The target is a bacterial DUF3368 domain-containing protein, or possibly a single domain of it. Its binding site is a largely helical surface, with smaller contributions from strands and loops.

Target sequence: MGLGRELEAVADAGPLIHLGEIGALPLLAVFRAIHVPDGVWAETVGAGRVSADDLESVGTVQRHAINAALLRPFIKEYGLDRLHPGESECLFLCRRIDVPLLLADDLAARDAARRQGIRSVGSLGIVVRAFHLGRLSLAEAEGRIRRLHRVSSLFVTQAIADLAIEQLRRV

Starting design, a 66-residue minibinder with three helices: DKSKEEIEFLFKSAKLLKIYMKGPKDFSPEEKKEVDEIKKRLNIKNPKDFEAFEFFLDDLKFFYLA

This is the structural model for those sequences.
């Protein structure tokens, strides 16, 4: 599947929080639409971890109420009992609206998406894509990657950050 | 192309580590030494590090050339 400028994605809390922590929420504009389940909204904006104004300023964010009566059997069917509720809502939504792309940093969520044939992309991948689309200079992309490693709550090892930066320099 | 060769090395390394983690006793001492060198080079200390590395490779593949 190609990941063109016209792609839509369902967003888990991780990328919203992590990009917000480094002032990079505008990079979500690389997607045509960002679908946010109400549980993810509550966990991020509702909990004060992400600014509603900043997220809404992206311009393509759409909120979705999730029917608990439909979500519960979905969780059982796909063995998602150990996922955070917002993550389960994201996977349900991906299938419900036929958007097979999940923005997620949590490894368990990304593994669950992979098992269902849903592609996932983390905060690092969003920065990399923004660079390739010309939305960031090389220096800006390097800075964002280093900030993801140093200042955000995102788990990114030094080795992974260095590999990402080296890859960008070869383009 | 150095960038393509490095990416191929990373994917081949991921395949080898995945096979190793499923059956480490099936590997000879020489093969285990190769696995240890790859783990050291990629700073992979536990299964969670390996899972993060796999998803990092997926993020790198998140290139779309218009």
């Amino acid at each position: 599947m190609g990941l063109g400028r016209e792609l839509e994605a369902v967003a888990d809390a991780g990328p919203l929080i992590h990009l917000g922590e480094i002032g990079a929420l505008p990079l979500l504009a690389v997607f045509r639409a960002i679908h946010v389940p109400d549980g993810v909204w509550a966990e991020t904006v509702g909990a004060g971890r992400v600014s509603a104004d900043d997220l809404e300023s992206v311009g393509t964010v759409q909120r979705h109420a999730i029917n608990a009566a439909l979500l519960r059997p979905f969780i059982k069917e796909y063995g998602l009992d150990r996922l955070h509720p917002g993550e389960s809502e994201c996977l349900f939504l991906c299938r419900r609206i036929d958007v097979p792309l999940l923005l997620a940093d949590d490894l368990a969520a990304r593994d669950a998406a992979r098992r269902q044939g849903i592609r996932s992309v983390g905060s690092l991948g969003i920065v990399v894509r923004a660079f390739h689309l010309g939305r960031l200079s090389l220096a800006e992309a390097e800075g964002r990657i280093r900030r993801l490693h140093r200042v955000s709550s995102l788990f990114v090892t030094q080795a992974i950050a260095d590999l990402a930066i080296e890859q960008l320099r070869r383009v | 192309d150095k960038s393509k060769e490095e990416i191929e090395f990373l994917f081949k390394s991921a395949k080898l580590l995945k096979i190793y983690m499923k059956g480490p006793k099936d590997f000879s001492p020489e093969e285990k030494k190769e696995v240890d060198e790859i783990k050291k080079r990629l700073n992979i200390k536990n299964p969670k590090d390996f899972e993060a590395f796999e998803f990092f490779l997926d993020d790198l593949k998140f290139f779309y050339l218009a």

The site includes the target's hydrophobic L124, V128, I160 and L163, exposed backbone at G122 and G125, and the charged R110, D111 and R114. The binder meets it mainly through helix 3. Every structure here is a computed model, and every effect on binding is a prediction rather than a measurement. Each mutant is made from the best design so far, called the template, and compared with it. All mutations are in the binder.

Is the E51K+F63M mutant predicted to be a stronger or weaker binder than the starting design? Much stronger. The binder's E51 sits near the target's D111, one negative charge beside another, and K51 turns that pairing into a salt bridge. Farther along helix 3, F63 only grazes the target, whereas the flexible M63 settles against V128, F131, H132 and L168 and makes a backbone hydrogen bond to R129. Either change could explain the gain, and both enter the template.

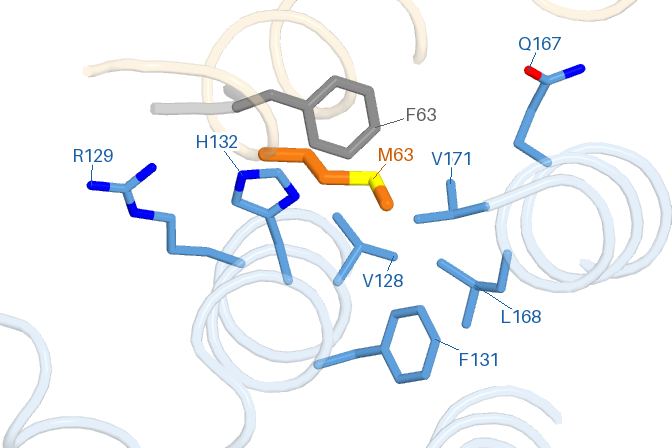
F63M, with the old side chain in gray, the new one in orange, and target residues including V128, F131, H132 and L168 in blue. Throughout, dashed lines are the polar contacts of just the one model drawn; a bond that most other predictions lack is treated as absent in the text.

Does F55L+F56W make the binder less effective in the model? Yes, less effective. In helix 3, L55 keeps the target's L107 and R110 and adds F155, but gives up D111 and R114. W56 retains the hydrophobic partners of F56 and also reaches V128 and Q167. The pose shifts, perhaps to accommodate the larger ring, so touching more residues need not mean a better fit. Neither mutation is kept.

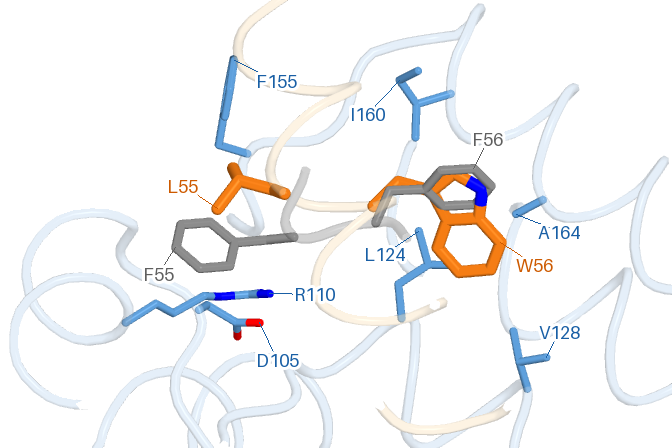
F55L+F56W with the target's R110, L124, V128, F155 and I160.

Should we expect L42F+E54W to leave binding intact, or change it? Leave it about intact. In helix 2, L42 merely brushes the target's A159, while F42 rests on L163. In helix 3, W54 gives up the salt bridge from E54 to the target's R114 and finds no lasting partner, and the binder's F55 loses R114 too. A gain and a loss may cancel, or both may matter little. The template is unchanged.

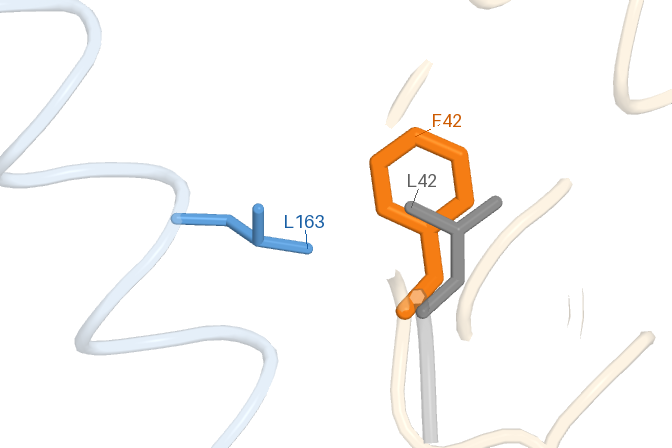
L42F beside the target's L163.

How would you describe the predicted impact of F55M+D59Y on binding? Strongly negative, most likely. In the template, D59 forms a salt bridge with the target's R110 and hydrogen bonds to the backbone of G122 and G125, while F55 covers L107, R110, D111 and R114. The mutant cannot be placed reliably on the target. Replacing a compact acid with a bulky neutral ring is a plausible cause, though F55M may contribute. Both are dropped.

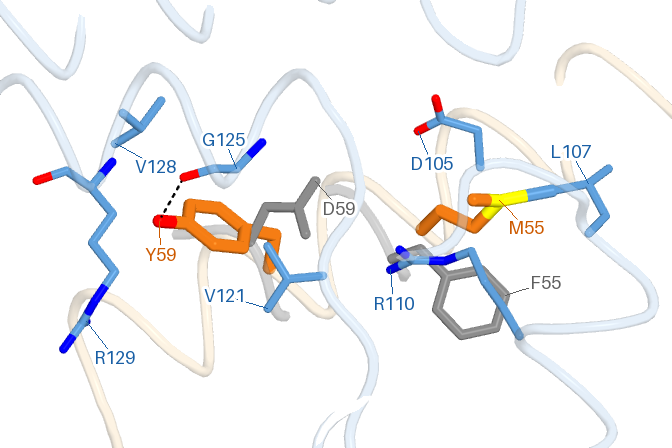
F55M+D59Y with the target's L107, R110, V121 and G125.

Is the binder predicted to be worse than the template after F56I+M63A? Yes, it is worse. I56 still touches the target's L124 and I160 but no longer reaches L163 or A164. A63 stays against V128 and keeps the backbone hydrogen bond to R129, yet loses F131, H132 and L168. Both smaller side chains appear to leave hydrophobic surface unfilled, and the template stands.

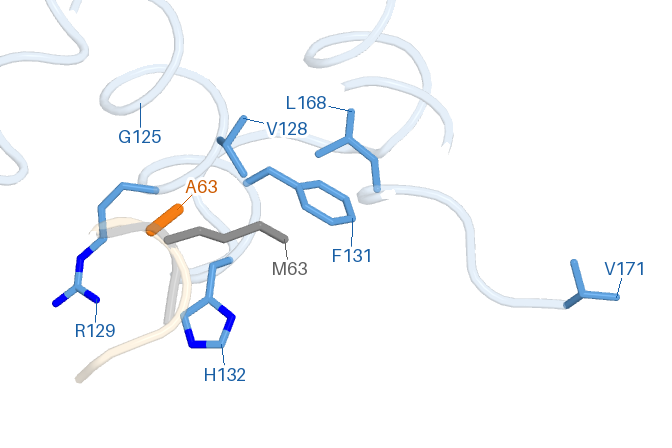
M63A with the target's V128, R129, F131, H132 and L168.

Does the D59E+L60I mutant retain less predicted affinity than the template? No, it holds more. E59 preserves the salt bridge to the target's R110 and the hydrogen bond to the G122 backbone. It loses the hydrogen bond to G125, but with one more methylene it now lies along V121, G122 and L124 as well as G125. Next door, I60 touches the target's Q167 just as L60 does. The contacts point toward D59E, although the pair is not separated. Both are carried forward.

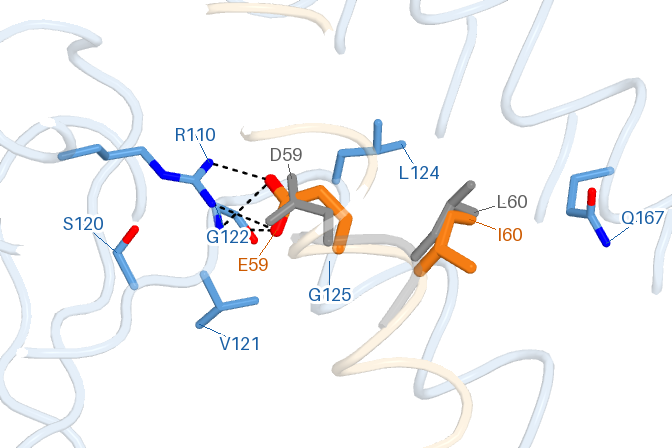
D59E+L60I with the target's R110, V121, G122, L124, G125 and Q167.

Is L42A+M63Q expected to give a stronger or weaker binder than the template? Weaker. L42, which in this template rests on the target's L163, becomes an alanine that hardly reaches it. Q63 keeps V128 and H132 and adds a hydrogen bond to Q167, but lets go of F131 and L168. The new polar bond apparently does not make up for the hydrophobic contact lost at the two positions, and the mutant is set aside.

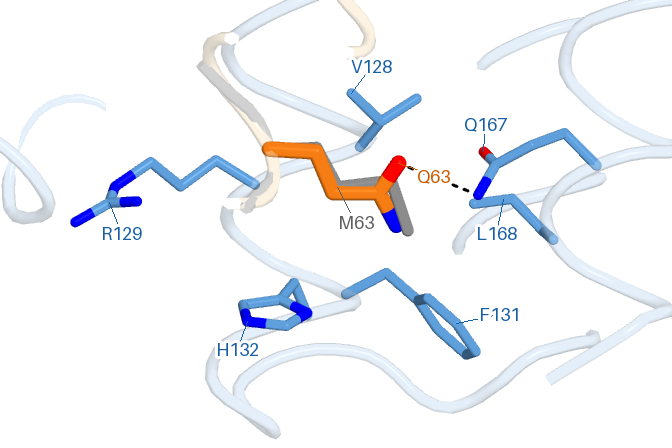
M63Q with the target's V128, F131, H132, Q167 and L168.

Is I7K+E59I predicted to render the binder less effective? Yes, far less effective. I7, in helix 1, leans on the target's Q167, and E59 engages R110 and the G122 backbone. Isoleucine at 59 can supply neither the charge nor the side-chain hydrogen bond. That may be why no dependable binding arrangement emerges, but the new charge at 7 cannot be excluded. Neither mutation is retained.

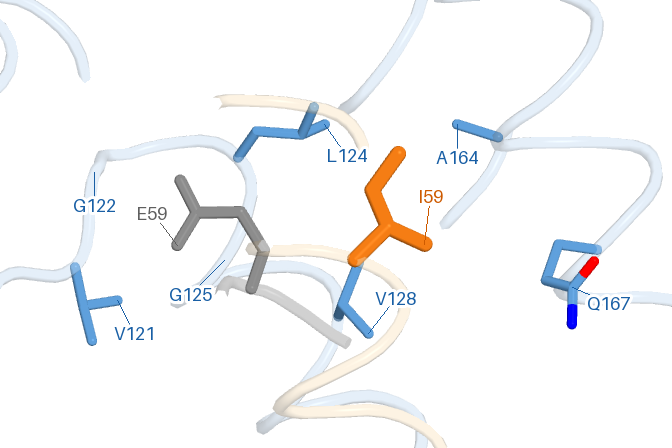
E59I with the target's V121, G122, L124 and G125.

Should we expect E6A+E59Y to preserve binding, or change it? Change it, much for the worse. In helix 1, E6 touches the target's R170 but also lies near the like-charged E166, so removing its charge looks tolerable. Tyrosine at 59, however, removes the acid that pairs with R110. As with the earlier Y59 mutant, the model finds no convincing placement, which casts suspicion on the shared tyrosine. The template stays.

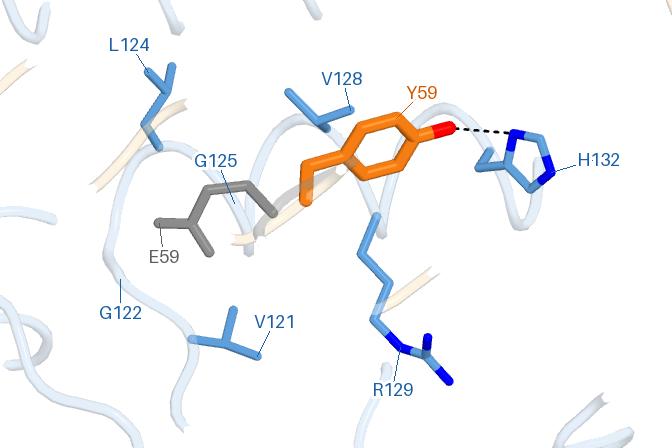
E59Y with the target's V121, G122, G125, V128 and R129.

What is the predicted impact of E54Y+E59Q on binding? Very negative, most likely. The mutations remove two helix 3 acids, which form salt bridges with the target's R114 and R110 respectively, and the mutant's position on the target becomes uncertain. Loss of E54 is tolerated in L42F+E54W, so E59Q is the likelier cause. Glutamine has nearly the shape of glutamate, suggesting that the charge itself matters. The pair is discarded.

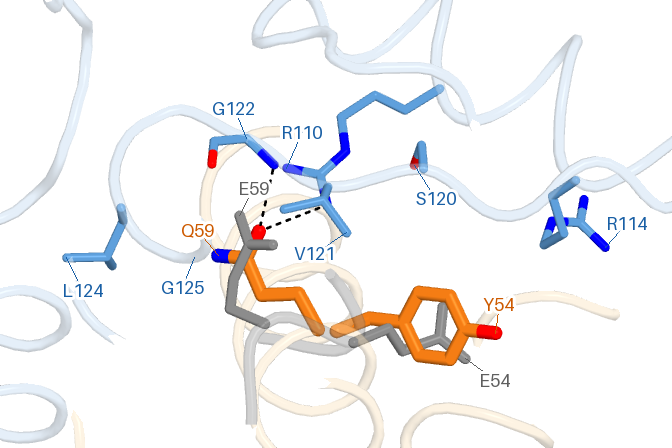
E54Y+E59Q with the target's R110, R114, V121 and G122.

Is the modeled binder worse than the template after L10S+E59M? Yes, far worse. L10, in helix 1, has only a glancing contact with the target's Q167, though a serine there might loosen the binder's own fold. Methionine at 59 offers length and a greasy surface but no carboxylate for R110 or the G122 backbone. No trustworthy pose results, consistent with packing alone being insufficient at 59. Neither mutation goes forward.

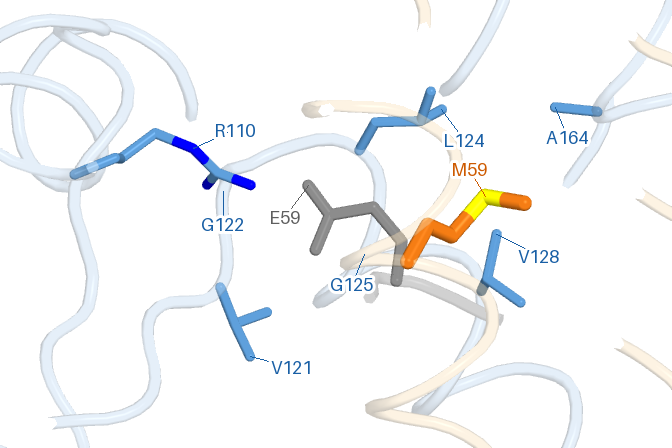
E59M with the target's R110, V121, G122, L124 and G125.

Does the F62V+Y64N mutant retain less computed affinity than the template? Yes, much less. Near the end of helix 3, F62 spreads over the target's L7, F31, V121, G125 and R129, while Y64 lies against H132. Valine and asparagine are probably too small to cover this area, and both are relatively poor helix formers. The mutant has no reliable pose with which to distinguish these explanations, and both rings stay in the template.

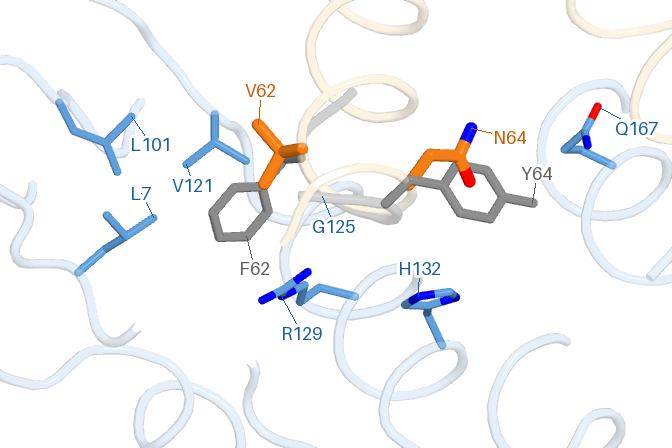
F62V+Y64N laid onto the template's pose, with the target's L7, V121, R129 and H132.

Is the E6D+L42N mutant a stronger or weaker binder in the prediction? Much weaker. D6 gains a salt bridge with the target's R170, but the polar N42 scarcely meets L163, on which L42 rests. The binder's S3, N43 and K48 also lose their contacts with Q167, A159 and L107, respectively. Taken with the alanine and phenylalanine mutants, this suggests that position 42 needs a sizable hydrophobic side chain, although the contacts do not fully explain so large a drop. The template is kept.

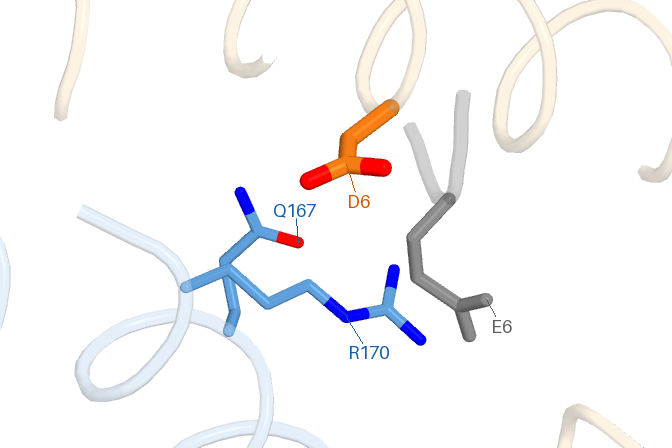
E6D with the target's Q167 and R170.

Does A52V+F56L make the binder less effective, as modeled? Yes, far less. In helix 3, V52 makes firmer contact with the target's I160 than A52 does. L56, however, holds only I160, where F56 also spans L124, L163 and A164, and helix 1 loses contacts with Q167 and R170. Like isoleucine, leucine seems unable to stand in for the broad ring at 56. Both mutations are left behind.

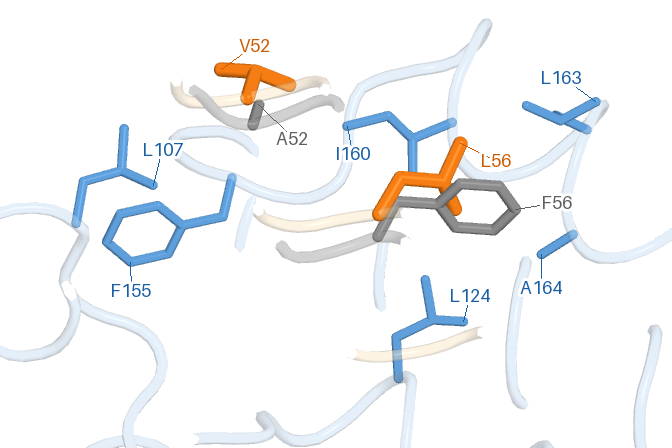
A52V+F56L with the target's L107, L124, I160, L163 and A164.

Would you expect L10Y+F55Y to leave binding intact, or alter it? Leave it roughly intact. Y10 reaches the target's L163, where L10 only skims Q167. Y55 keeps a ring against L107, R110 and R114 and adds hydrogen bonds to D111 and to the backbone of R110 and D111. These extra contacts bring no clear predicted benefit, possibly because a hydroxyl must give up water to bond at an interface. The template remains as it is.

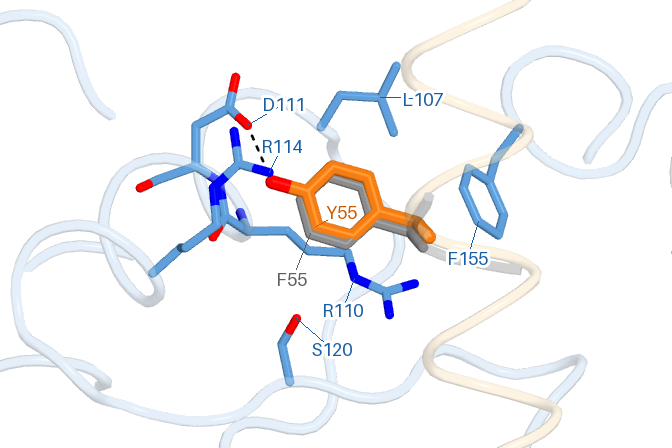
F55Y with the target's L107, R110, D111 and R114.

How would you describe the expected effect of K18F+E59Q on binding? Strongly negative, in all likelihood. K18, in helix 1, lies near the target's R114, so phenylalanine ought to relieve a repulsion. Yet Q59 again removes the charge facing R110, and again the binder has no well-defined position on the target. The mutation shared with E54Y+E59Q is the natural suspect, and neither change is adopted.

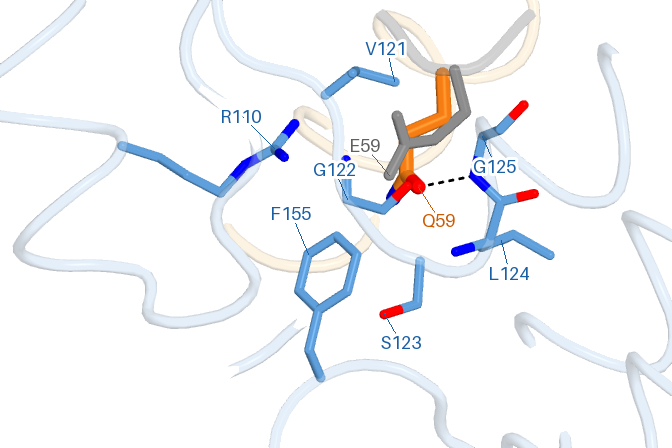
E59Q with the target's R110, V121, G122, S123 and L124.

Is the binder expected to be worse than the template after E6F+A52H? No, it is predicted to bind better. F6 removes the negative charge near the target's E166 and lays a ring across E166, Q167 and R170. Where A52 barely reaches the surface, H52 fits against L107, F155, T157 and I160 and hydrogen bonds to the backbone of L154. Both rings plausibly help by covering underused surface, and they join the template together.

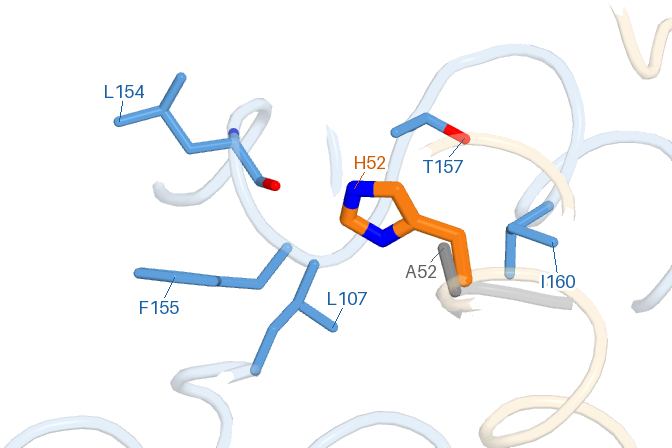
A52H with the target's L107, L154, F155, T157 and I160.

Does the K2Q+E59Q mutant keep less predicted affinity than the template? Yes, it keeps less. At the start of helix 1, Q2 touches the target's R170 as K2 does. Q59 retains most of the packing of E59 and bonds to the G122 and G125 backbone, but loses the salt bridge to R110. The binder's D58 picks up R110, while its E54 loses R114. This Q59 mutant does hold a pose, perhaps helped by F6 and H52, but it does not replace the template.

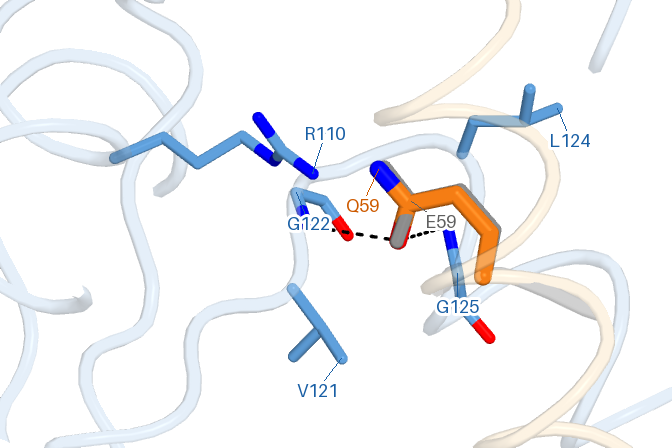
E59Q with the target's R110, V121, G122, L124 and G125.

Is the V35A+F56S mutant predicted to bind more strongly or more weakly than the template? Far more weakly. V35, in helix 2, has no consistent contact with the target, so any effect there is probably through the binder's fold. S56 puts a small polar group in place of the ring that covers the target's L124, I160, L163 and A164. No credible pose is found, in keeping with the setbacks in the other mutants that replace F56, and the pair is rejected.

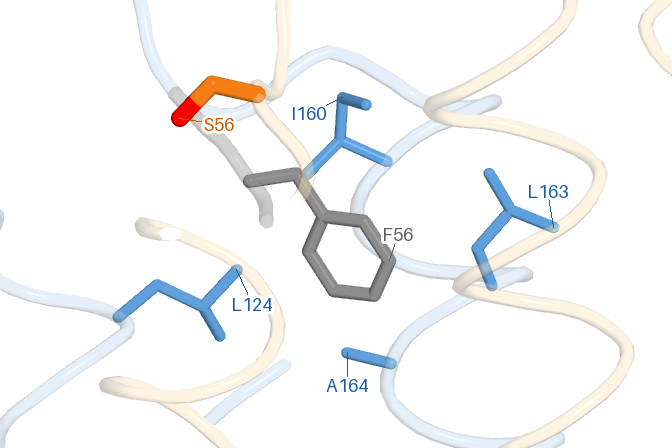
F56S laid onto the template's pose, with the target's L124, I160, L163 and A164.

The best design overall carries E6F+E51K+A52H+D59E+L60I+F63M. Its modeled interface is confident, and it is predicted to bind far better than the starting design.

Final sequence: DKSKEFIEFLFKSAKLLKIYMKGPKDFSPEEKKEVDEIKKRLNIKNPKDFKHFEFFLDEIKFMYLA

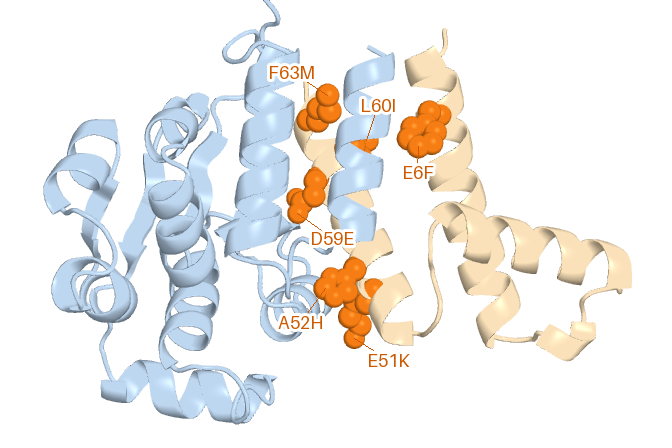
The final complex, with the target in pale blue, the binder in pale orange, and side chains that differ from the start as orange spheres.

Because the mutations come in pairs, preferences at single positions are inferences. The predictions favor an interface carried by the binder's helix 3, with an acid at 59, preferably glutamate, to meet the target's R110 and G122 backbone. They favor phenylalanine at 56 for the patch around L124 and I160, methionine at 63 to reach F131 and L168, and keeping the aromatic rings at 62 and 64. Position 55 accepts phenylalanine or tyrosine, lysine at 51 complements the target's D111, and histidine at 52 fills the space by F155. Outside helix 3, they favor a large hydrophobic residue at 42 against L163 and phenylalanine at 6 beside E166 and R170.

The predictions disfavor a neutral residue at 59, smaller side chains or tryptophan at 56, small or polar replacements at 42 and 63, and acids facing the target's D111 or E166. An added hydrogen bond or salt bridge is not expected to pay off when the same mutant gives up hydrophobic packing.